An antibody Fv against a pyridoxamine 5'-phosphate oxidase family protein

The surface covered by this antibody Fv consisted mainly of a short helix, the loops on either side of it, and a neighbouring strand that ran into a turn. It belonged to a pyridoxamine 5'-phosphate oxidase family protein from Intrasporangiaceae, and it offered exposed backbone and small nonpolar patches among charged side chains.

Target sequence: MSVKVELSELGEAMGHHDYAFLVCLGEERPHVLGVRPRLDGDRLLVDRIGSTATRLVGEHRGVTFVFPPREAGDRSLLVDGTVTDIGDGELVVTPEGAVLHRPA

Starting design: VH: EVQLVQSGAEVKKPGASVKVSCKASGYTFTDYAIHWVRQAPGQGLEWIGGIAPKYELLFYRRKFQGRVTMTADTSTSTVYMELSSLRSEDTAVYYCARLVNKKSFEAYWGQGTLVTVSS VL: DVQVTQSPSSLSASVGDRVTITCRSSESLKDEDGDDLLSWYLHKPGKAPQLLIYEASNRASGVPDRFSGSGSGTDFTLTISSLQPEDFATYYCQQYTFLPSTFGQGTKVEIK

Predicted starting complex, target first:
Amino acid sequence: MSVKVELSELGEAMGHHDYAFLVCLGEERPHVLGVRPRLDGDRLLVDRIGSTATRLVGEHRGVTFVFPPREAGDRSLLVDGTVTDIGDGELVVTPEGAVLHRPA
Amino acid sequence: EVQLVQSGAEVKKPGASVKVSCKASGYTFTDYAIHWVRQAPGQGLEWIGGIAPKYELLFYRRKFQGRVTMTADTSTSTVYMELSSLRSEDTAVYYCARLVNKKSFEAYWGQGTLVTVSS
Amino acid sequence: DVQVTQSPSSLSASVGDRVTITCRSSESLKDEDGDDLLSWYLHKPGKAPQLLIYEASNRASGVPDRFSGSGSGTDFTLTISSLQPEDFATYYCQQYTFLPSTFGQGTKVEIK
């Protein structure tokens, strides 16, 4: 079951989570890596992405962050966004939508 | 055959800007990033950054942030690199290149463009 | 930045000699799949760099088999088993696991 998170409230929602998985579109399977994104204004920033993730986002800019819950029974936070640039390996993502999600 | 052809040599004064072009042929332009690498006289190779042309996704070394701009024109299969606020230490041969990655095991380099910054 | 450092900075050798150049990285160059994303280039004055080795140990197309790459993680070696007159050049390693991508400072090989 999903509950929409307004983007203006994304910072508070992220504050209930410790880390995320960044999900990029891959050739056969999604490419997934553990990340600690930061919110800077209306942008999500991710440090130290590798060359594989860099190549894949150059081919398809759509990505999703999956923030696991801290505690059993809490919801996951899912954030969809678009990659806009990379500086030294810091990924810049514009968020487009967010939901709090509980397993079915 | 894959070719990368660069614009000709440039002489600039300190504080000016330079724009180097790199025209690609022989492959699907939007499928591969183009990187820029330079070599100053008596020095080694230095990676500057690159561009994935499909969405003009830039990736660059932060020491050049604010001074380097890259663009792509898919209608002409051409990448441009502009370096501003030039200093004498920016004197170098500038190469564009399609470099190896996990999906592509071939490298292709332009012929190089000499940029000389002198007063 | 991930630093890669070559050794030696230069060397002199005779035709037929075995030449070994090392490249050491400040961090492991293994990617998520366990591949070492390190390449070796040959660079002659007035010419573009020429790819010799990719992923630490794979010869690029058209590269003679006297060139071989080895190593893993942080320590890598380019070997020229029998030096030829056309092998006079400067050699560079490049890591492409991390951004910014970085090159070694170069090794100049002079033929006696």
């Amino acid at each position: 079951m999903s509950v929409k998170v307004e983007l203006s409230e994304l910072g508070e929602a992220m504050g209930h989570h410790d880390y995320a998985f960044l999900v990029c579109l891959g050739e056969e399977r999604p490419h997934v890596l553990g990340v600690r994104p930061r919110l800077d204004g209306d942008r999500l920033l991710v440090d130290r992405i590798g060359s594989t993730a860099t190549r894949l986002v150059g081919e398809h800019r759509g990505v999703t962050f999956v923030f696991p819950p801290r505690e059993a029974g809490d919801r996951s936070l899912l954030v969809d966004g678009t990659v806009t640039d990379i500086g030294d390996g810091e990924l810049v993502v514009t968020p487009e939508g967010a939901v709090l999600h509980r397993p079915a | 055959e894959v070719q990368l052809v660069q614009s000709g040599a440039e002489v600039k004064k300190p504080g000016a800007s330079v724009k180097v072009s790199c025209k690609a042929s022989g492959y699907t332009f939007t499928d591969y990033a183009i990187h820029w690498v330079r070599q100053a006289p008596g020095q080694g190779l230095e990676w500057i950054g690159g561009i994935a042309p499909k969405y003009e996704l830039l990736f660059y070394r932060r020491k050049f942030q604010g001074r380097v701009t890259m663009t792509a024109d898919t209608s002409t299969s051409t990448v441009y690199m502009e370096l501003s606020s030039l200093r004498s230490e920016d004197t170098a041969v500038y190469y564009c290149a399609r470099l190896v990655n996990k999906k592509s095991f071939e490298a292709y380099w332009g012929q190089g463009t000499l940029v000389t910054v002198s007063s | 930045d991930v630093q890669v450092t070559q050794s030696p900075s230069s060397l002199s050798a005779s035709v037929g000699d075995r030449v070994t150049i090392t490249c050491r990285s400040s961090e492991s160059l293994k990617d998520e799949d366990g591949d070492d994303l390190l390449s070796w280039y040959l660079h002659k004055p007035g010419k573009a760099p020429q790819l010799l080795i990719y992923e630490a140990s794979n010869r690029a197309s058209g590269v003679p088999d006297r060139f071989s790459g080895s190593g893993s993680g942080t320590d890598f070696t380019l070997t020229i088993s029998s030096l030829q007159p056309e092998d006079f050049a400067t050699y560079y390693c490049q890591q492409y696991t991390f951004l910014p991508s970085t090159f070694g400072q170069g090794t100049k090989v002079e033929i006696k």

All structures and binding outcomes described here were computed predictions, not measurements. Binder residues carry the prefix H: for the heavy chain or L: for the light chain, and target residues carry none. Numbering is sequential along each chain and follows no antibody scheme. Each variant was made from the running best, initially the starting design, and compared with it.

1. The first substitution was K to G at position H:103, in CDR-H3. The lysine formed a salt bridge with E27 and lay against the helix residue R55, despite their like charges. With glycine, the binder was predicted to bind the target less readily, and the lysine was kept. The complex could not be modelled reliably, but removing the side chain presumably cost both the charge pairing and the packing.

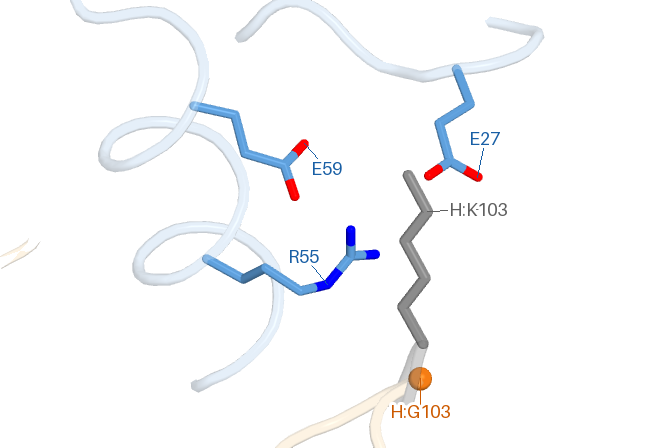
K to G at H:103, with the old side chain in gray, the new residue in orange, and target residues E27, R55 and E59 in blue. Here and below, any dashes link polar atoms that lie close in one sampled model; the text follows the consensus of the predictions, so the two can differ.

2. K to D at position H:103 placed a short acid where the lysine had touched E27 and R55. This variant was predicted to bind worse and was set aside. No dependable pose emerged. Although aspartate could in principle pair with R55, it may have been too short to do so, or been repelled by the nearby E27 and E59.

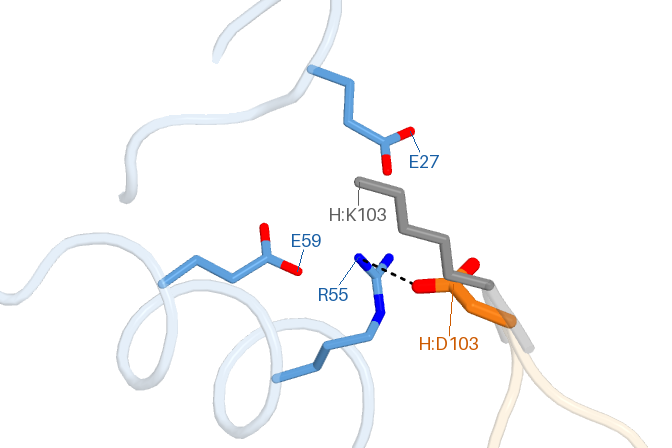
K to D at H:103, shown with target residues E27, R55 and E59.

3. In CDR-L3, F to D at position L:98 replaced a ring that only grazed R48. The substitution was predicted to hurt binding, so the starting design remained the running best. The binder's placement was too uncertain to assign new contacts. One possible reading is that the position needed nonpolar bulk more than a charge complementary to the arginine.

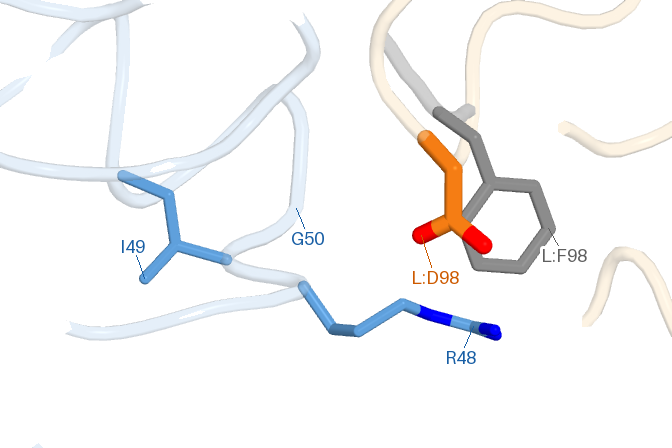
F to D at L:98, beside target residues R48, I49 and G50.

4. L to Q at position L:99 exchanged a leucine that rested on T54 and G89 for a polar amide. The binder was now expected to bind more readily, and this variant became the running best. Glutamine stayed against G89 but no longer packed with T54, and elsewhere the charge of H:K103 was no longer close to that of R55. Reduced repulsion may have contributed, although the local contacts did not explain the gain.

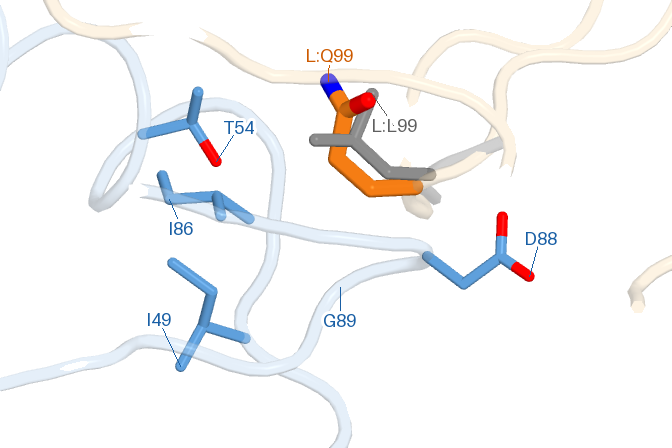
L to Q at L:99, among target residues I49, T54, I86, D88 and G89.

5. T to L at position L:97 altered a residue whose backbone was hydrogen bonded to the backbone of S51. The variant was computed to bind about as well as the running best and was not carried forward. Leucine preserved that bond and added backbone bonding to S51, while L:E32 lost its packing against the target histidine H31. A contact made through the main chain probably depended little on which of these side chains was attached.

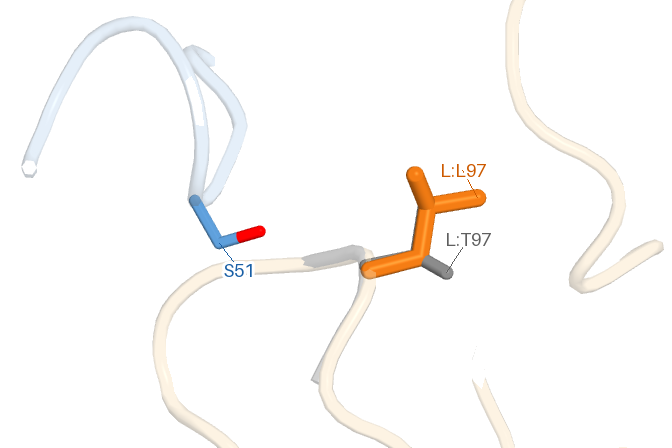
T to L at L:97, next to target residue S51.

6. In CDR-H2, L to Y at position H:57 enlarged a side chain that sat between V57 and G58 of the helix and V83 and D85 of the strand. The substitution greatly weakened predicted binding, and leucine was retained. No trustworthy structure was obtained, but a niche bounded by both helix and strand probably had little room for a long, rigid ring.

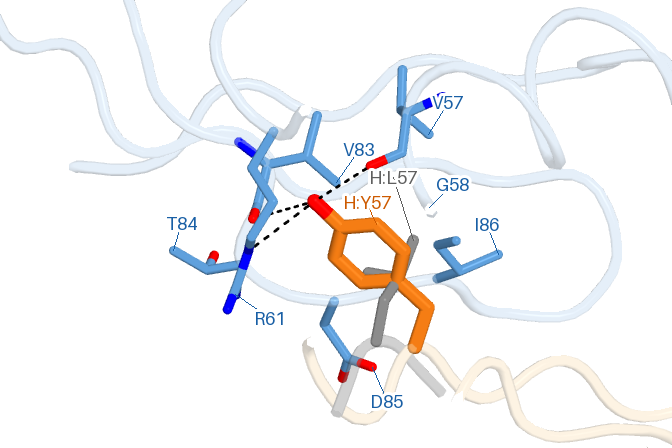
L to Y at H:57, with target residues including V57, G58, V83 and D85.

7. K to E at position H:103 reversed the charge of a lysine that, in the running best, lay against E27 and R55. The binder was predicted to bind far less readily, and the variant was dropped. It had no well-defined pose. Since glutamate reaches further than aspartate, short reach alone seemed a poor explanation for variant 2. Together, the glycine, aspartate and glutamate results suggested a preference for a long, positive side chain near E27.

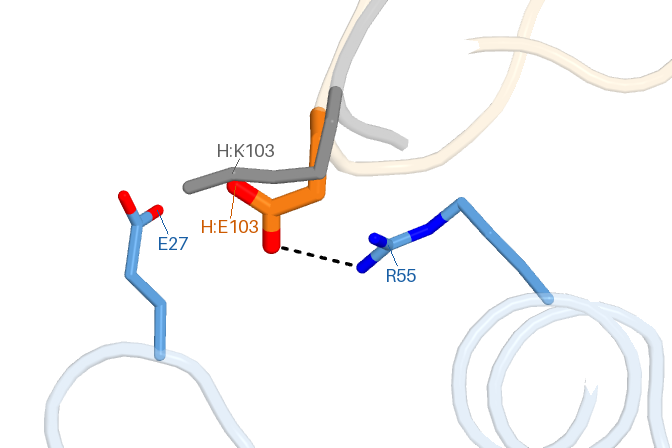
K to E at H:103, shown with target residues E27 and R55.

8. Y to T at position H:55 put a small hydroxyl-bearing residue in place of a CDR-H2 ring that leaned on R61. This variant was predicted to bind far better and became the running best, carrying L:Q99 with it. Threonine hydrogen bonded to the backbone of G58, fitted against G58, E59 and R61, and bonded to R61 through its own backbone. Its neighbours also engaged: H:K54 packed against E59, the backbone of H:E56 hydrogen bonded to R61, and H:L57 reached R61. The smaller side chain apparently let the whole loop settle onto the end of the helix, where backbone carbonyls are often free to accept hydrogen bonds.

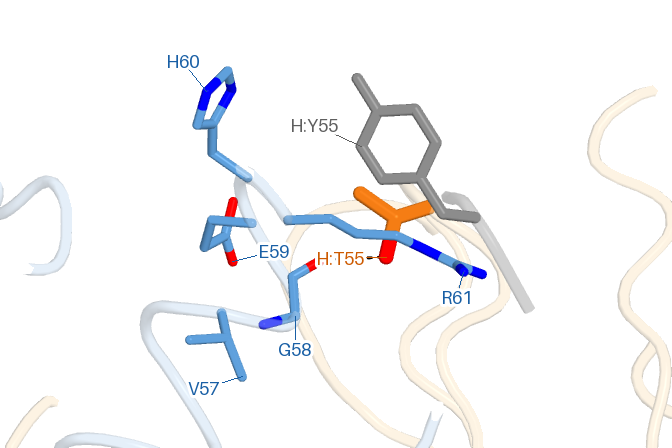
Y to T at H:55, alongside target residues V57 through R61.

9. T to F at position H:55 introduced a nonpolar ring where threonine touched G58, E59 and R61. The substitution was computed to hurt binding severely, and threonine stayed. Phenylalanine still lay against E59 and R61 but made none of the threonine's hydrogen bonds. H:E56 lost its bond to R61 and H:L57 parted from R61 and V83, although L:E32 gained a hydrogen bond to the target's H31. Like tyrosine, the ring seemed to prevent the loop from seating closely.

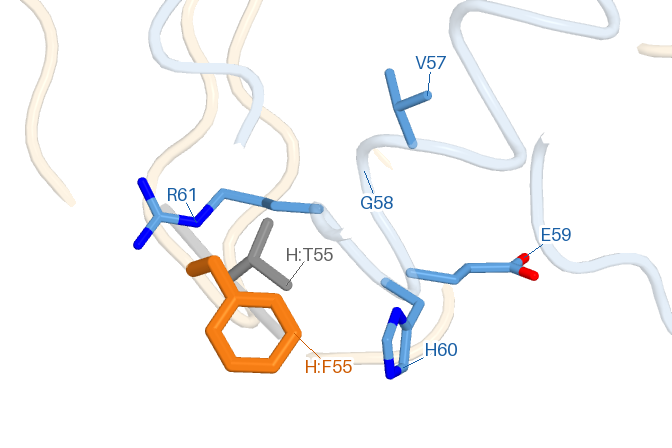
T to F at H:55, alongside target residues V57 through R61.

10. In CDR-H1, D to E at position H:31 lengthened an acid that scarcely reached E59. The binder was expected to bind much as before, and the running best was unchanged. Glutamate made no persistent contact with the target, which suggested that this conservative change lay too far out on the rim to matter.

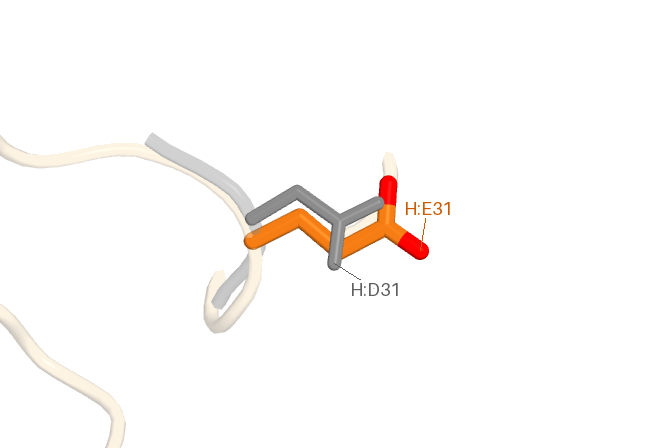
D to E at H:31, with no target residue near enough to be drawn.

11. L to Y at position H:57 was tested again, now with H:T55 present and the leucine touching R61 as well as V57, G58, V83 and D85. The variant was predicted to bind far worse and was discarded. Once more the binder could not be placed with confidence. The poor tolerance for tyrosine thus appeared to belong to the site itself, whether tyrosine or threonine occupied H:55.

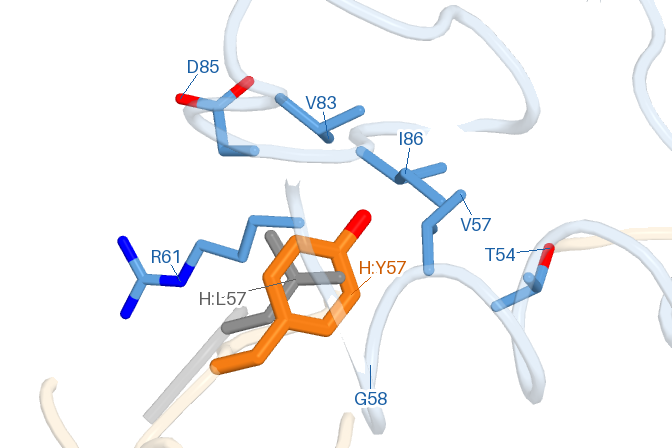
L to Y at H:57, with target residues including V57, G58, R61, V83 and D85.

12. Q to I at position L:99 replaced a glutamine that, in the running best, formed a main-chain hydrogen bond with G89. The substitution left predicted binding essentially unchanged, and glutamine was kept. Isoleucine preserved the bond and packed against S51, T54 and G89, and L:T97 gained backbone bonding to S51. However, H:L57 lost contact with V83, and L:E32 lost a hydrogen bond to T52. These changes may have cancelled out. The result also argued against polarity alone as the reason glutamine had outranked leucine.

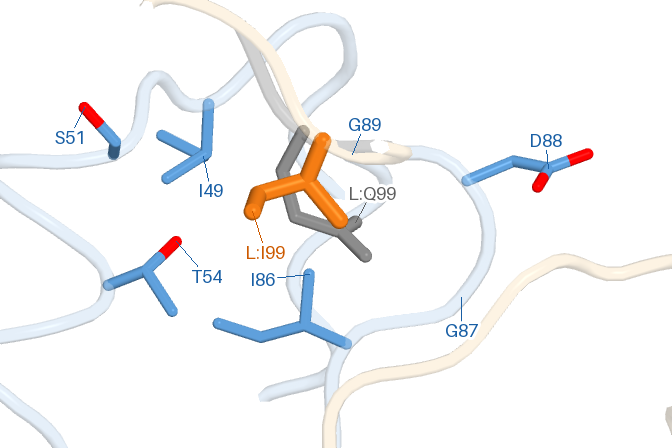
Q to I at L:99, with target residues including S51, T54 and G89.

13. P to I at position L:100 removed a CDR-L3 proline that rested against D88. The binder was now predicted to bind far less readily, so the proline was retained. Isoleucine still touched D88, and L:F98 gained packing against R48, but backbone hydrogen bonds were lost from L:Y96 to S51 and from H:T55 and H:E56 to R61. Proline restricts the backbone, and here it probably held the loop in a shape that helped both chains sit on the target.

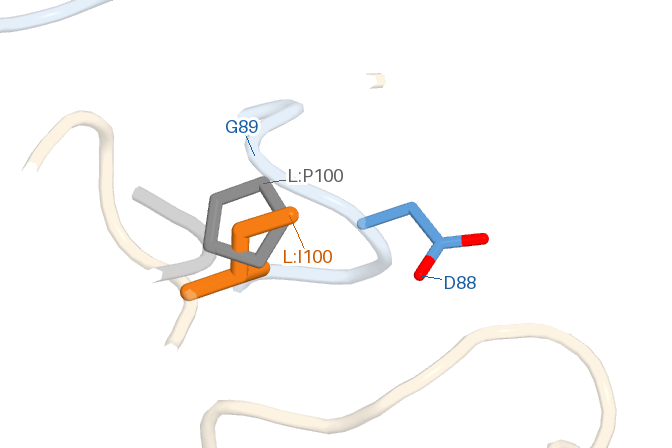
P to I at L:100, next to target residues D88 and G89.

14. F to L at position L:98 put a smaller aliphatic side chain in place of a ring that only brushed R48, I49 and G50. This variant was predicted to bind better and became the running best. Leucine packed against R48, although L:Q99 lost its main-chain bond with G89. It may have fitted the hydrocarbon stem of the arginine better than the ring had, while keeping the nonpolar character that aspartate lacked.

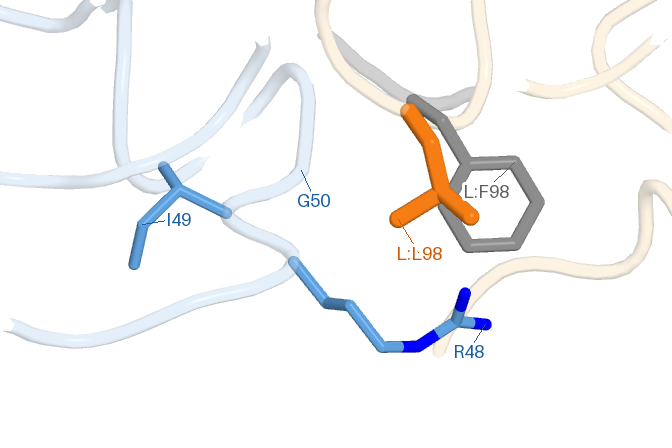
F to L at L:98, beside target residues R48, I49 and G50.

15. L to W at position H:57 brought an indole ring to the site formed by V57, G58, R61, V83 and D85. The substitution was predicted to hurt binding greatly and was not kept. No reliable pose was found. Tryptophan is strongly hydrophobic yet fared as tyrosine had, which pointed to size and shape as the likely limits here.

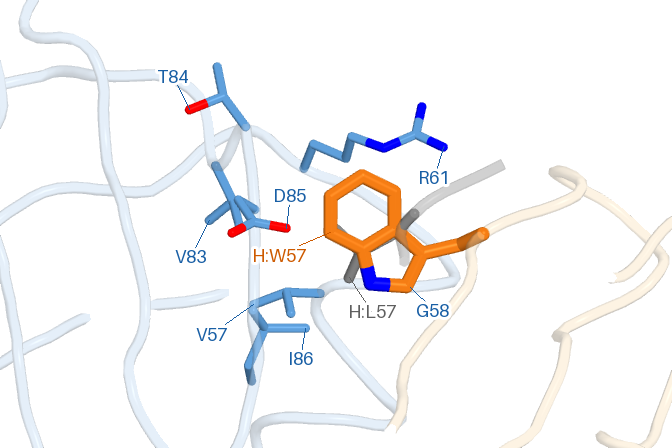
L to W at H:57, with target residues including V57, G58, R61, V83 and D85.

The best design overall was variant 14, which combined L to Q at L:99, Y to T at H:55 and F to L at L:98. It was predicted to bind far better than the starting design, and its interface was modelled with confidence.

Final design: VH: EVQLVQSGAEVKKPGASVKVSCKASGYTFTDYAIHWVRQAPGQGLEWIGGIAPKTELLFYRRKFQGRVTMTADTSTSTVYMELSSLRSEDTAVYYCARLVNKKSFEAYWGQGTLVTVSS VL: DVQVTQSPSSLSASVGDRVTITCRSSESLKDEDGDDLLSWYLHKPGKAPQLLIYEASNRASGVPDRFSGSGSGTDFTLTISSLQPEDFATYYCQQYTLQPSTFGQGTKVEIK

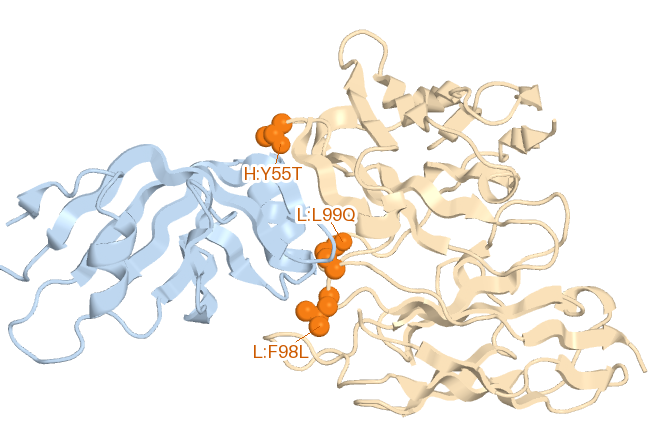
The whole final complex, with the target in pale blue, the binder in pale orange, and the side chains that differ from the start as orange spheres.

Against this target, the predictions favoured a CDR-H2 fitted closely to the end of the helix and the adjacent strand. That meant a small, hydrogen-bonding threonine at H:55, facing G58 and R61, and a compact, nonpolar leucine at H:57, between V57 and V83. In the final model, H:L58 and H:Y60 extended the interface through backbone bonds along I86 to D88, while H:R62 paired with E90 and L:E27 with R48, although none of these positions was varied.

In CDR-L3, the predictions favoured leucine at L:98 against R48 and proline at L:100 against D88. Glutamine at L:99, which in the final model touched T54 and bonded to I49 through the backbone, ranked above leucine and about level with isoleucine. In CDR-H3, lysine at H:103 outranked every replacement tried, despite lying near R55 and lacking its E27 salt bridge in the final model. L:97 and H:31 each tolerated the substitution tested. The changes to avoid, on these predictions, were aromatic rings at H:55 or H:57, glycine or an acid at H:103, aspartate at L:98, and loss of the proline at L:100. A nearby target arginine was not, by itself, a good reason to introduce a negative charge.